Biochemist: The target is translation initiation factor IF-1 from the Patescibacteria group: MSDQKQKEDGTIIDALPDTKFKVKLNDGREILAYLAGKMRINYIKVMIGDKVTLELSPDGTKGRIIFRK

The starting nanobody, numbered sequentially along the chain, is: QVQLQESGGGLVQAGGSLRLSCAASGGTVSDYAMGWFRQAPGKEREFVAASDRSGRSTYYADSVRGRFTISRDNAKNTVYLEMNSLKPEDTAVYYCAAENVDDDVLLGPDFADFWGQGTQVTVSS

Backbone model:
């Protein structure tokens, strides 16, 4: 269980310092997220309004953005 | 499952150098994305450095870029953090971390699967 990370879709609603973002999940939760390393090294940028896929932390309060749709 | 143990922390004067070591057991470091994080009193744990599984791609927080170097020695099953030109602001407990992912790098603490117990680095002015 702890080695499986749950994926969810969401929309970026705010951009924060240090390449962090607030993301509204499709279930209505608002969570803090950061770009996955692969996105950063490939210079993939996101902005407010973008649809993204995230891996959620074990407690579901934070996410790692792994795709921009 | 892998277990991580940091060493090499201590007290150093500003401008000095330290090398931290992260020895792994119960697993092989080349199977993991590896990273270093730090936590100063009253602050959140923050990213310092990351290495992908191969060791070919490395990444650094802006505050340490050019001063710190992450490296791997797969034969010794160990990851290092060389710390040069140390500043009082670098004072923190430093943690080694690992994540079991195929192709990513460990840029945030919430996704680390395994943590060391930490080693204190204190930089006096």
């Amino acid at each position: 269980m702890s080695d499986q990370k749950q994926k969810e879709d969401g929309t970026i609603i705010d951009a924060l310092p240090d390449t962090k973002f607030k993301v509204k999940l499709n279930d209505g939760r608002e969570i803090l997220a950061y770009l996955a390393g692969k996105m950063r090294i490939n210079y993939i940028k996101v902005m407010i309004g973008d649809k993204v896929t995230l891996e959620l932390s074990p407690d579901g309060t934070k996410g790692r953005i792994i795709f921009r749709k | 499952q892998v277990q991580l143990q940091e060493s090499g922390g201590g007290l150093v004067q500003a401008g000095g150098s330290l090398r931290l070591s992260c020895a792994a057991s119960g697993g092989t470091v080349s199977d993991y994305a590896m990273g270093w994080f730090r936590q100063a009193p009253g602050k959140e744990r923050e990213f310092v450095a990351a290495s992908d599984r191969s060791g070919r791609s490395t990444y650094y927080a802006d505050s340490v870029r050019g001063r710190f170097t992450i490296s791997r020695d797969n034969a010794k099953n160990t990851v290092y953090l060389e710390m040069n030109s140390l500043k009082p602001e670098d004072t923190a407990v430093y943690y080694c971390a690992a994540e079991n992912v195929d192709d990513d790098v460990l840029l945030g603490p919430d996704f680390a699967d395994f943590w060391g117990q930490g080693t204190q680095v204190t930089v006096s002015s």

Structural biologist: Every structure and effect on binding here comes from a model, with no assay behind it.

Biochemist: Is F111W, in the binder's CDR3, bad news for binding?

Structural biologist: Yes, predicted binding falls. F111 rests against target K5, Y34, E55, L56, S57, G63 and R64. The larger tryptophan yields no reliable pose, so the cause is unclear, and the starting design remains the reference.

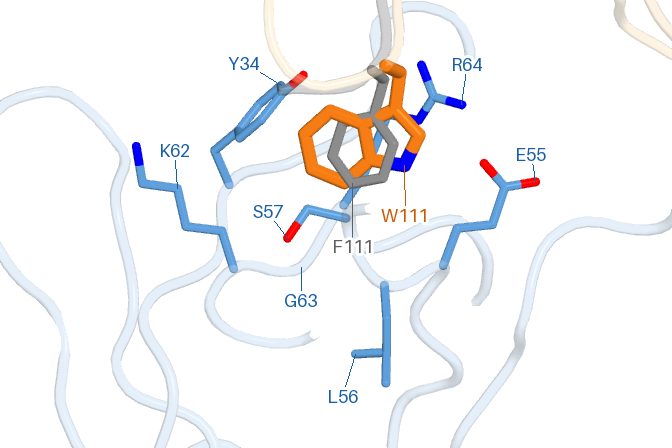
F111W near target Y34, L56 and R64, with the old side chain gray, the new one orange and target residues blue. Each close-up shows one of several predicted models, with close polar atoms joined by dashes; a bond that most other predictions lack is treated as absent in the text.

Biochemist: If Y59G, in CDR2, were the only difference from the reference, would binding stay the same?

Structural biologist: No, it is predicted to decrease. Y59 lies against target I41, and glycine has no side chain to cover that hydrophobic surface. That may be the cost, though the mutant cannot be placed with confidence.

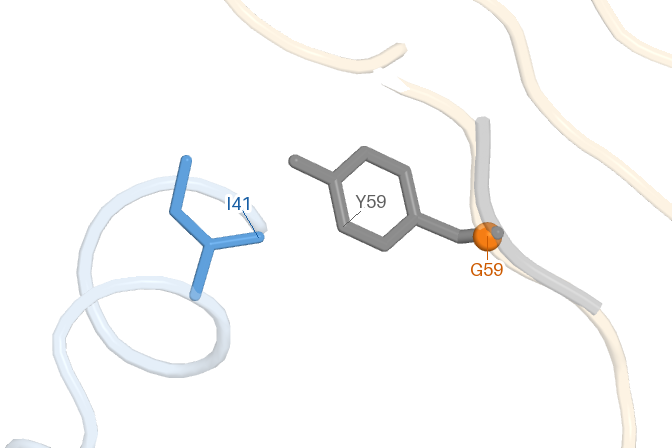
Y59G beside target I41, with the mutant laid onto the reference pose.

Biochemist: Does Y59N+D110E+F111H bind more tightly than the reference?

Structural biologist: No, modelled binding is weaker. Two aromatic contact residues become smaller and more polar, while the acid that pairs with target K62 grows longer. With three edits and no dependable pose, I cannot blame any one.

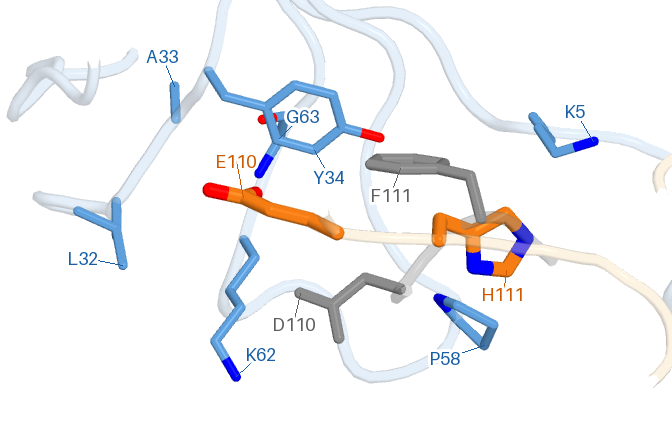
F111H and D110E near target Y34, P58 and K62, laid onto the reference pose.

Biochemist: What does G108Y, in CDR3, do to target engagement?

Structural biologist: It is predicted to strengthen it greatly. Glycine only grazes target Y34. Tyrosine packs against Y34, L35 and R64, and hydrogen bonds to R40 and the L35 backbone, apparently filling vacant space with a ring and a useful polar tip. Binder V105 also reaches target I41, though binder D110 and F111 lose some packing. This mutant becomes the reference.

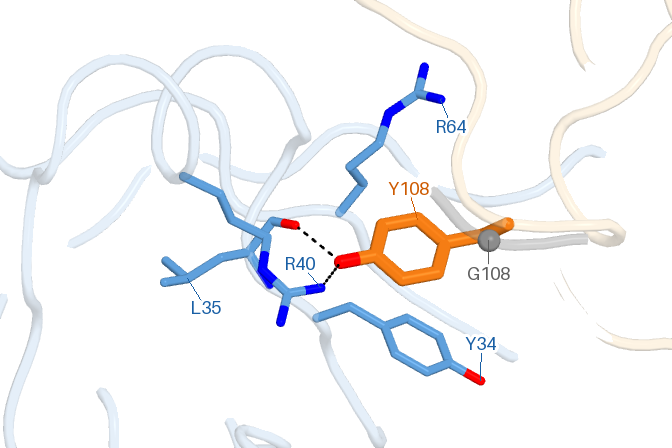
G108Y among target Y34, L35, R40 and R64.

Biochemist: With Y108 in place, is F111W bad news?

Structural biologist: Yes, predicted binding drops sharply. Tryptophan keeps the phenylalanine's contacts and adds target K5 and E55, but binder Y108 loses its packing on target R64, as does binder E99 on target K5. The bigger ring may disturb its neighbours.

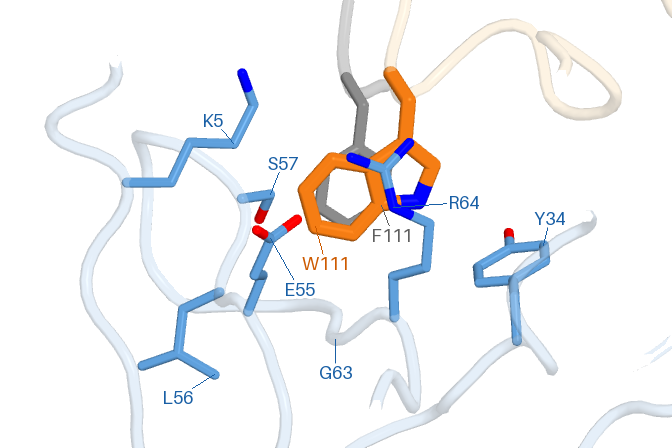
F111W near target K5, E55, L56 and R64.

Biochemist: Would binding stay the same with Y59F alone?

Structural biologist: Yes, the prediction is about level. Phenylalanine still covers target I41 and also touches R40, so the hydroxyl seems dispensable. The reference keeps Y59.

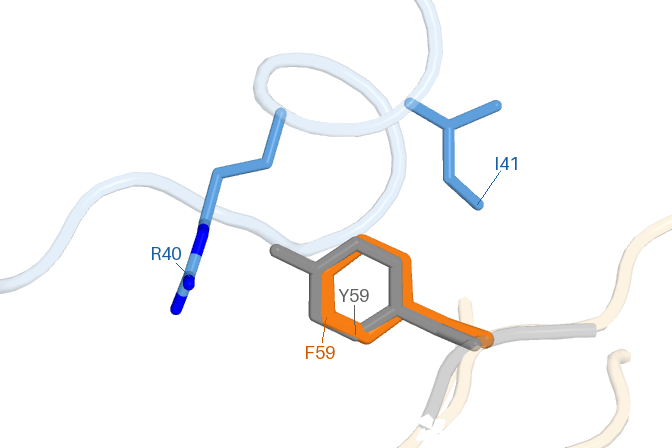
Y59F beside target R40 and I41.

Biochemist: Does the CDR3 mutant V105K bind more tightly?

Structural biologist: No, it is computed to bind far more weakly. Valine sits on G37 and I41 of the target helix, whereas lysine hardly reaches I41. Binder D104 also loses its salt bridge to target R64. A positive charge probably suits neither this nonpolar spot nor the nearby target K38.

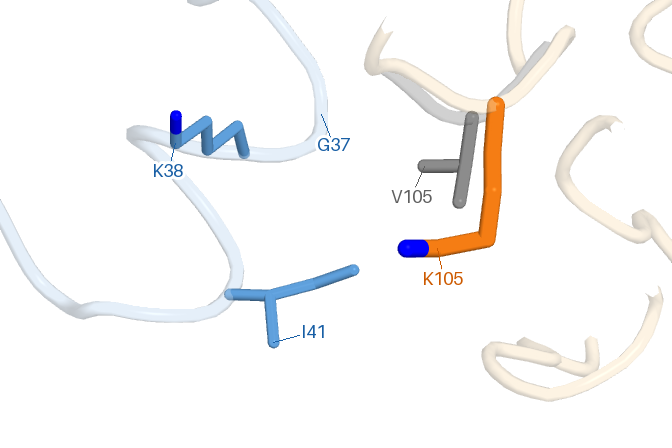
V105K near target G37, K38 and I41.

Biochemist: What do you predict for its neighbour, D104V?

Structural biologist: Much weaker engagement. Aspartate hydrogen bonds to the backbone of target G37 and K38 and pairs with R64. Backbone NH groups at the start of a helix welcome such an acceptor. Valine offers none and merely rests on R64. The pose shifts, and binder Y59 and V105 lose contacts with the helix.

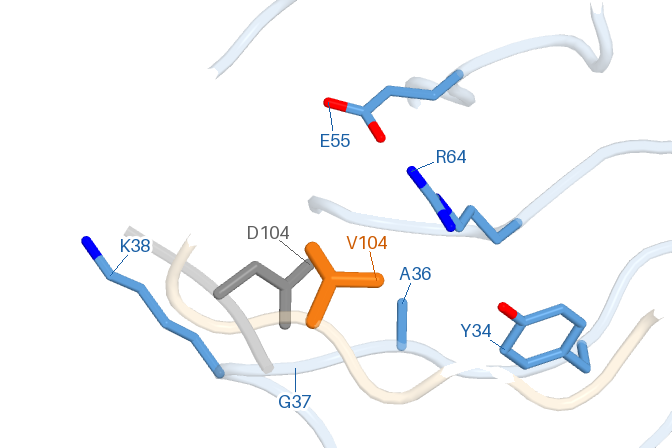
D104V near target G37, K38 and R64.

Biochemist: Is D104Y bad news?

Structural biologist: Yes, the predicted loss is large, and no convincing pose emerges. Tyrosine can hydrogen bond, but it is bulky and uncharged, and presumably cannot reproduce the aspartate's close fit to the target backbone.

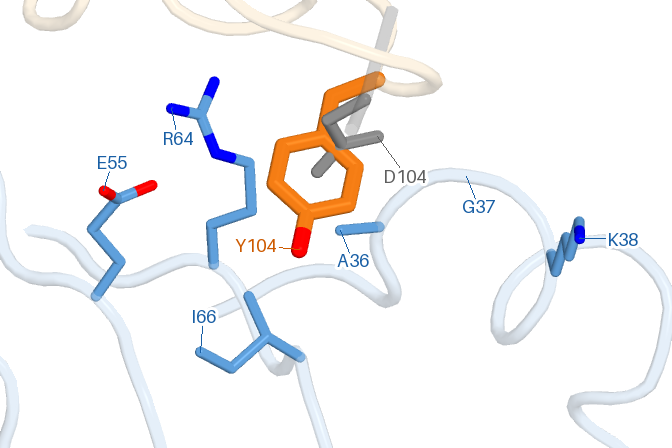
D104Y near target G37, K38, R64 and I66.

Biochemist: Would Y108D leave binding unchanged?

Structural biologist: No, modelled binding decreases steeply. Aspartate touches target Y34 but gives up both hydrogen bonds and the packing on L35 and R64. A new salt bridge from binder D103 to target K38 does not compensate. Even among basic residues, this position seems to need the ring's reach.

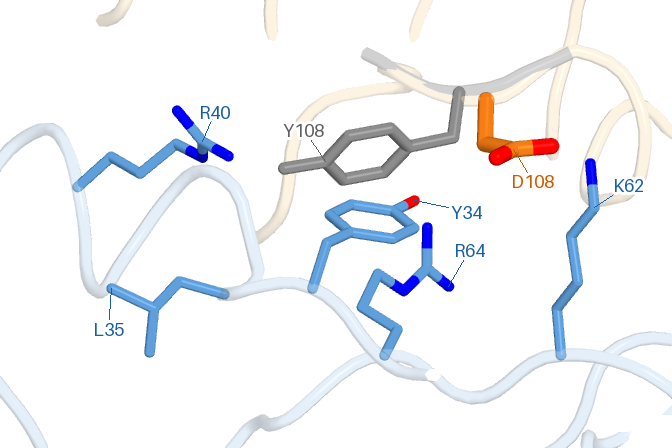
Y108D near target Y34, L35 and R40.

Biochemist: Does D103E+L107F+D113G, all in CDR3, bind more tightly?

Structural biologist: No, predicted binding is far weaker. Residue 103 only brushes target K38 either way. F107 adds target R40 to the leucine's contact with G37, G113 forfeits a salt bridge to target K5, and binder Y108 comes off target R64. The lost salt bridge could matter, but this mutant cannot separate the edits.

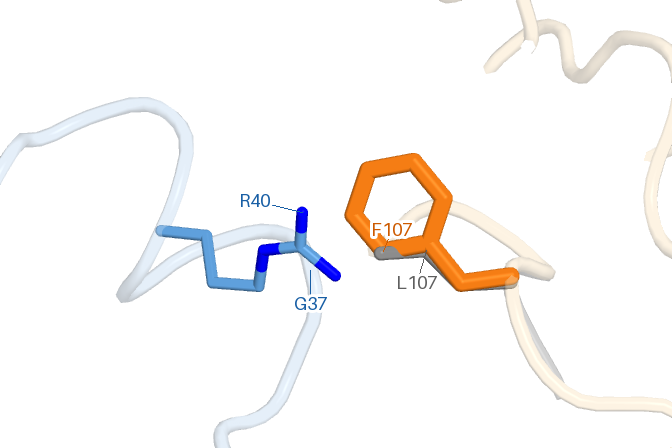
L107F beside target G37 and R40.

Biochemist: What is the consequence of V29F, in CDR1?

Structural biologist: Probably stronger engagement. Neither side chain makes lasting contact with the target, so the contacts do not explain the gain. An effect on the binder's own loops is only a guess. V29F joins G108Y in the reference.

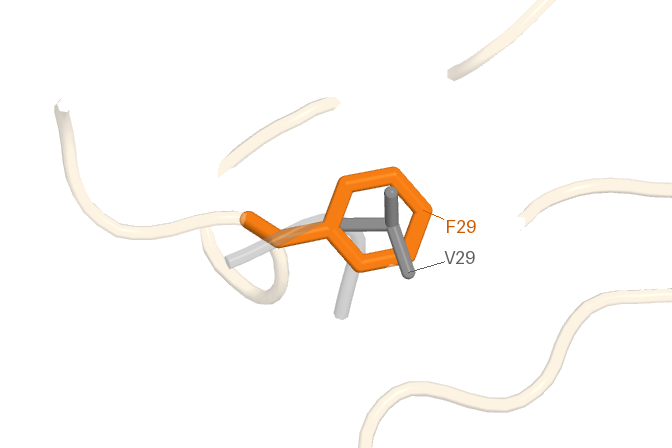
V29F, with no target residue close enough to be drawn.

Biochemist: Is Y108N bad news?

Structural biologist: Yes, it brings a large predicted loss and no trustworthy pose. Asparagine is probably too short to cover target Y34 and L35 while bonding to R40. It is neutral, which suggests that charge was not the aspartate's only problem here.

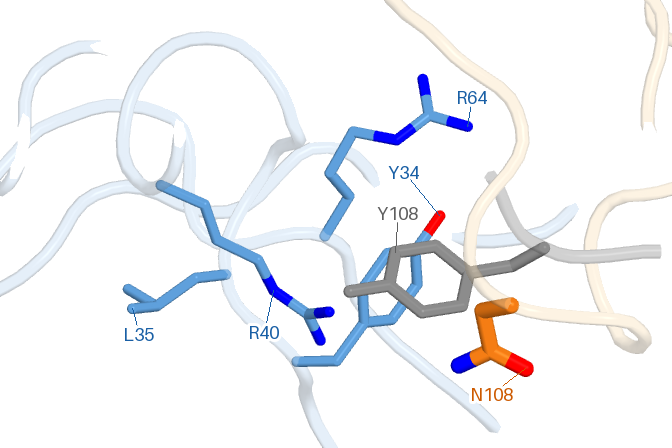
Y108N near target Y34, L35 and R40.

Biochemist: If L107F were the only difference, would binding stay the same?

Structural biologist: No, it is expected to fall sharply. The ring keeps target G37 and gains R40, while binder Y59 loses its own contact with R40, so the two may compete for space. This edit could have been enough to account for the earlier triple mutant's loss.

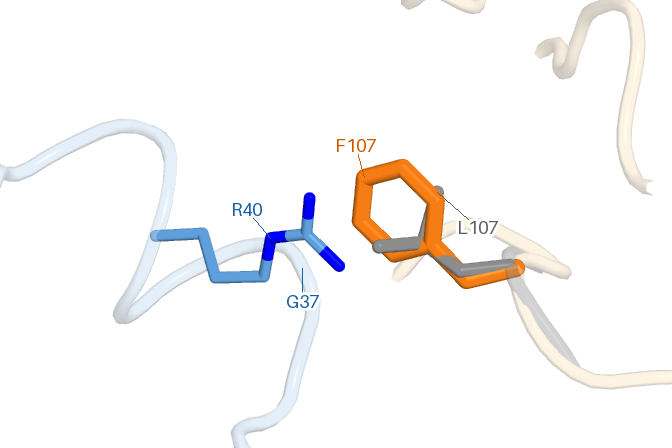
L107F against target G37 and R40.

Biochemist: Does D104I bind more tightly?

Structural biologist: No, computed binding is much weaker, with no well-defined pose. Like valine, isoleucine cannot accept hydrogen bonds from the backbone of target G37 and K38, which is the likely reason.

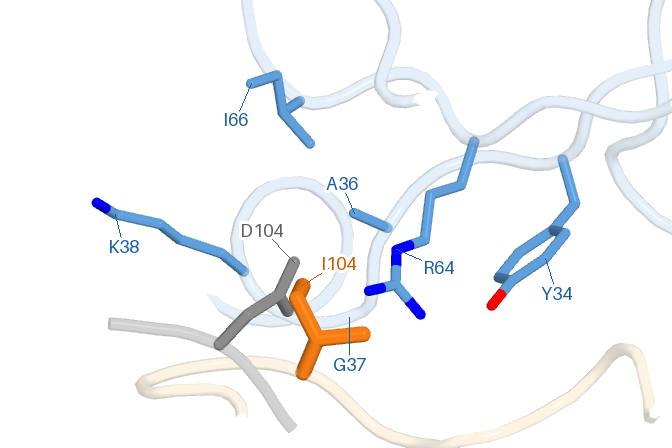
D104I near target G37, K38 and R64.

Biochemist: What do you predict for Y59F+V105L+F111W?

Structural biologist: Stronger engagement, and all three edits enter the reference. F59 still covers target R40 and I41, and L105 covers G37 and I41. W111 keeps the phenylalanine's contacts, adds target K62 and hydrogen bonds to the L56 backbone, while binder D110 packs on K62 again. Alone, in earlier backgrounds, F111W lowered predicted binding twice and Y59F was neutral. V105L never appears alone, so the credit belongs to the combination in this background.

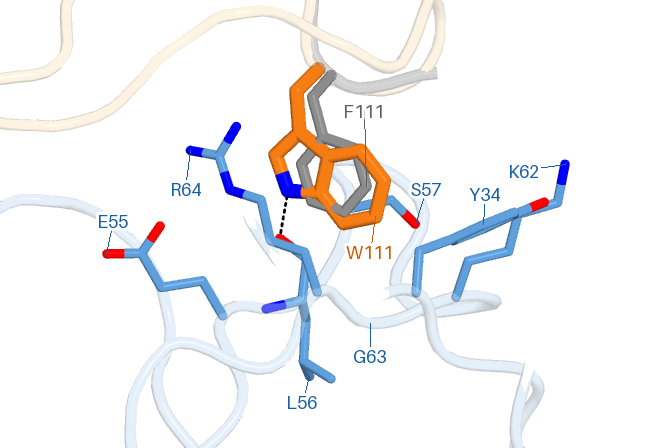
F111W among target Y34, L56, K62 and R64.

Biochemist: Is F59Q+D102T+D104E bad news?

Structural biologist: Yes, predicted binding is far lower. Q59 scarcely meets target R40 and I41, and T102 only skims E55 and R64, where D102 had no steady contact. E104 preserves the backbone hydrogen bonds. Binder D52 gains a salt bridge to target K38, but binder E99 comes close to target E55, a like charge. Lost ring packing and repulsion are plausible causes, though no edit is isolated.

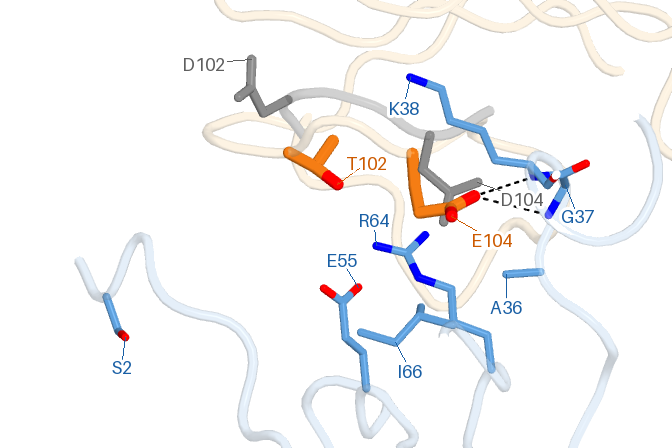
D104E and D102T near target G37, K38, E55 and R64.

Biochemist: Would binding stay the same with Y108Q?

Structural biologist: No, it decreases greatly in the model. Glutamine reaches target Y34 but loses the packing on L35 and both hydrogen bonds, and binder W111 loses its bond to target L56. A longer polar side chain still seems no substitute for tyrosine.

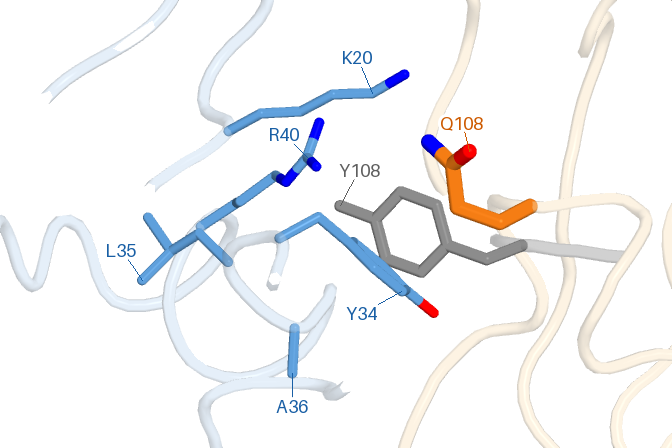
Y108Q near target Y34, L35 and R40.

Biochemist: Does W111L bind more tightly?

Structural biologist: No, predicted binding is far weaker. Leucine retains only target Y34, abandoning L56, S57, K62, G63 and R64, even though binder D104 regains its salt bridge to R64. This broad patch appears to need a flat aromatic ring.

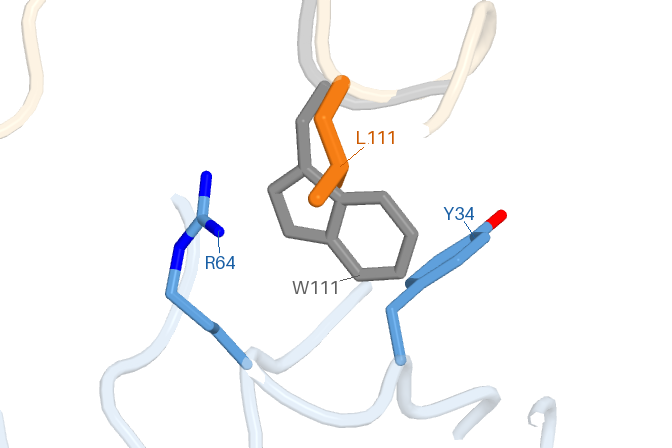
W111L near target Y34 and R64, with the reference laid onto the new pose.

Biochemist: Which design is best overall?

Structural biologist: The one carrying V29F+Y59F+V105L+G108Y+F111W. It is predicted to bind far better than the start, with a confidently modelled interface: QVQLQESGGGLVQAGGSLRLSCAASGGTFSDYAMGWFRQAPGKEREFVAASDRSGRSTFYADSVRGRFTISRDNAKNTVYLEMNSLKPEDTAVYYCAAENVDDDLLLYPDWADFWGQGTQVTVSS

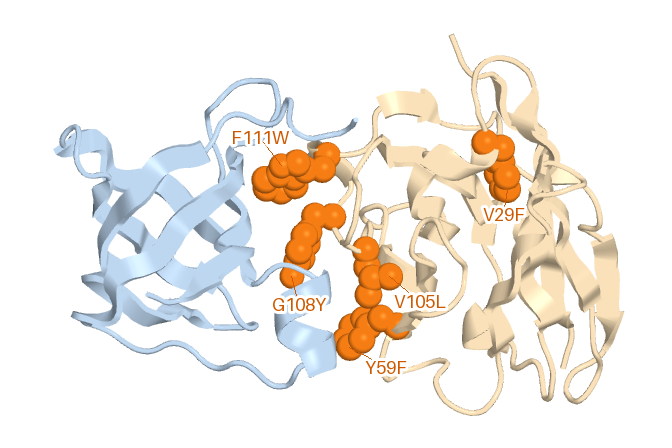
The final complex, with the target pale blue, the binder pale orange and the side chains that differ from the start as orange spheres.

Biochemist: What does this target want from a binder?

Structural biologist: The predictions favor an interface carried mostly by CDR3. They favor tyrosine at binder 108, packing on target Y34 and L35 and hydrogen bonding to L35 and R40, and aspartate at 104, meeting the backbone of target G37 and K38. Position 111 wants an aromatic ring across the target's L56 to R64 patch, with tryptophan favored only alongside F59 and L105 in the F29 background.

The target helix suits aliphatic side chains at binder 105 and 107 and an aromatic at 59. Binder E99 and D110 supply salt bridges to target K5, R64 and K62, and F29 helps without a visible contact.

The predictions disfavor nonpolar or aromatic replacements at 104, smaller polar residues at 108, lysine at 105, phenylalanine at 107, leucine at 111 and glycine at 59. Extra contacts alone are a poor guide, especially when a larger side chain costs its neighbours theirs.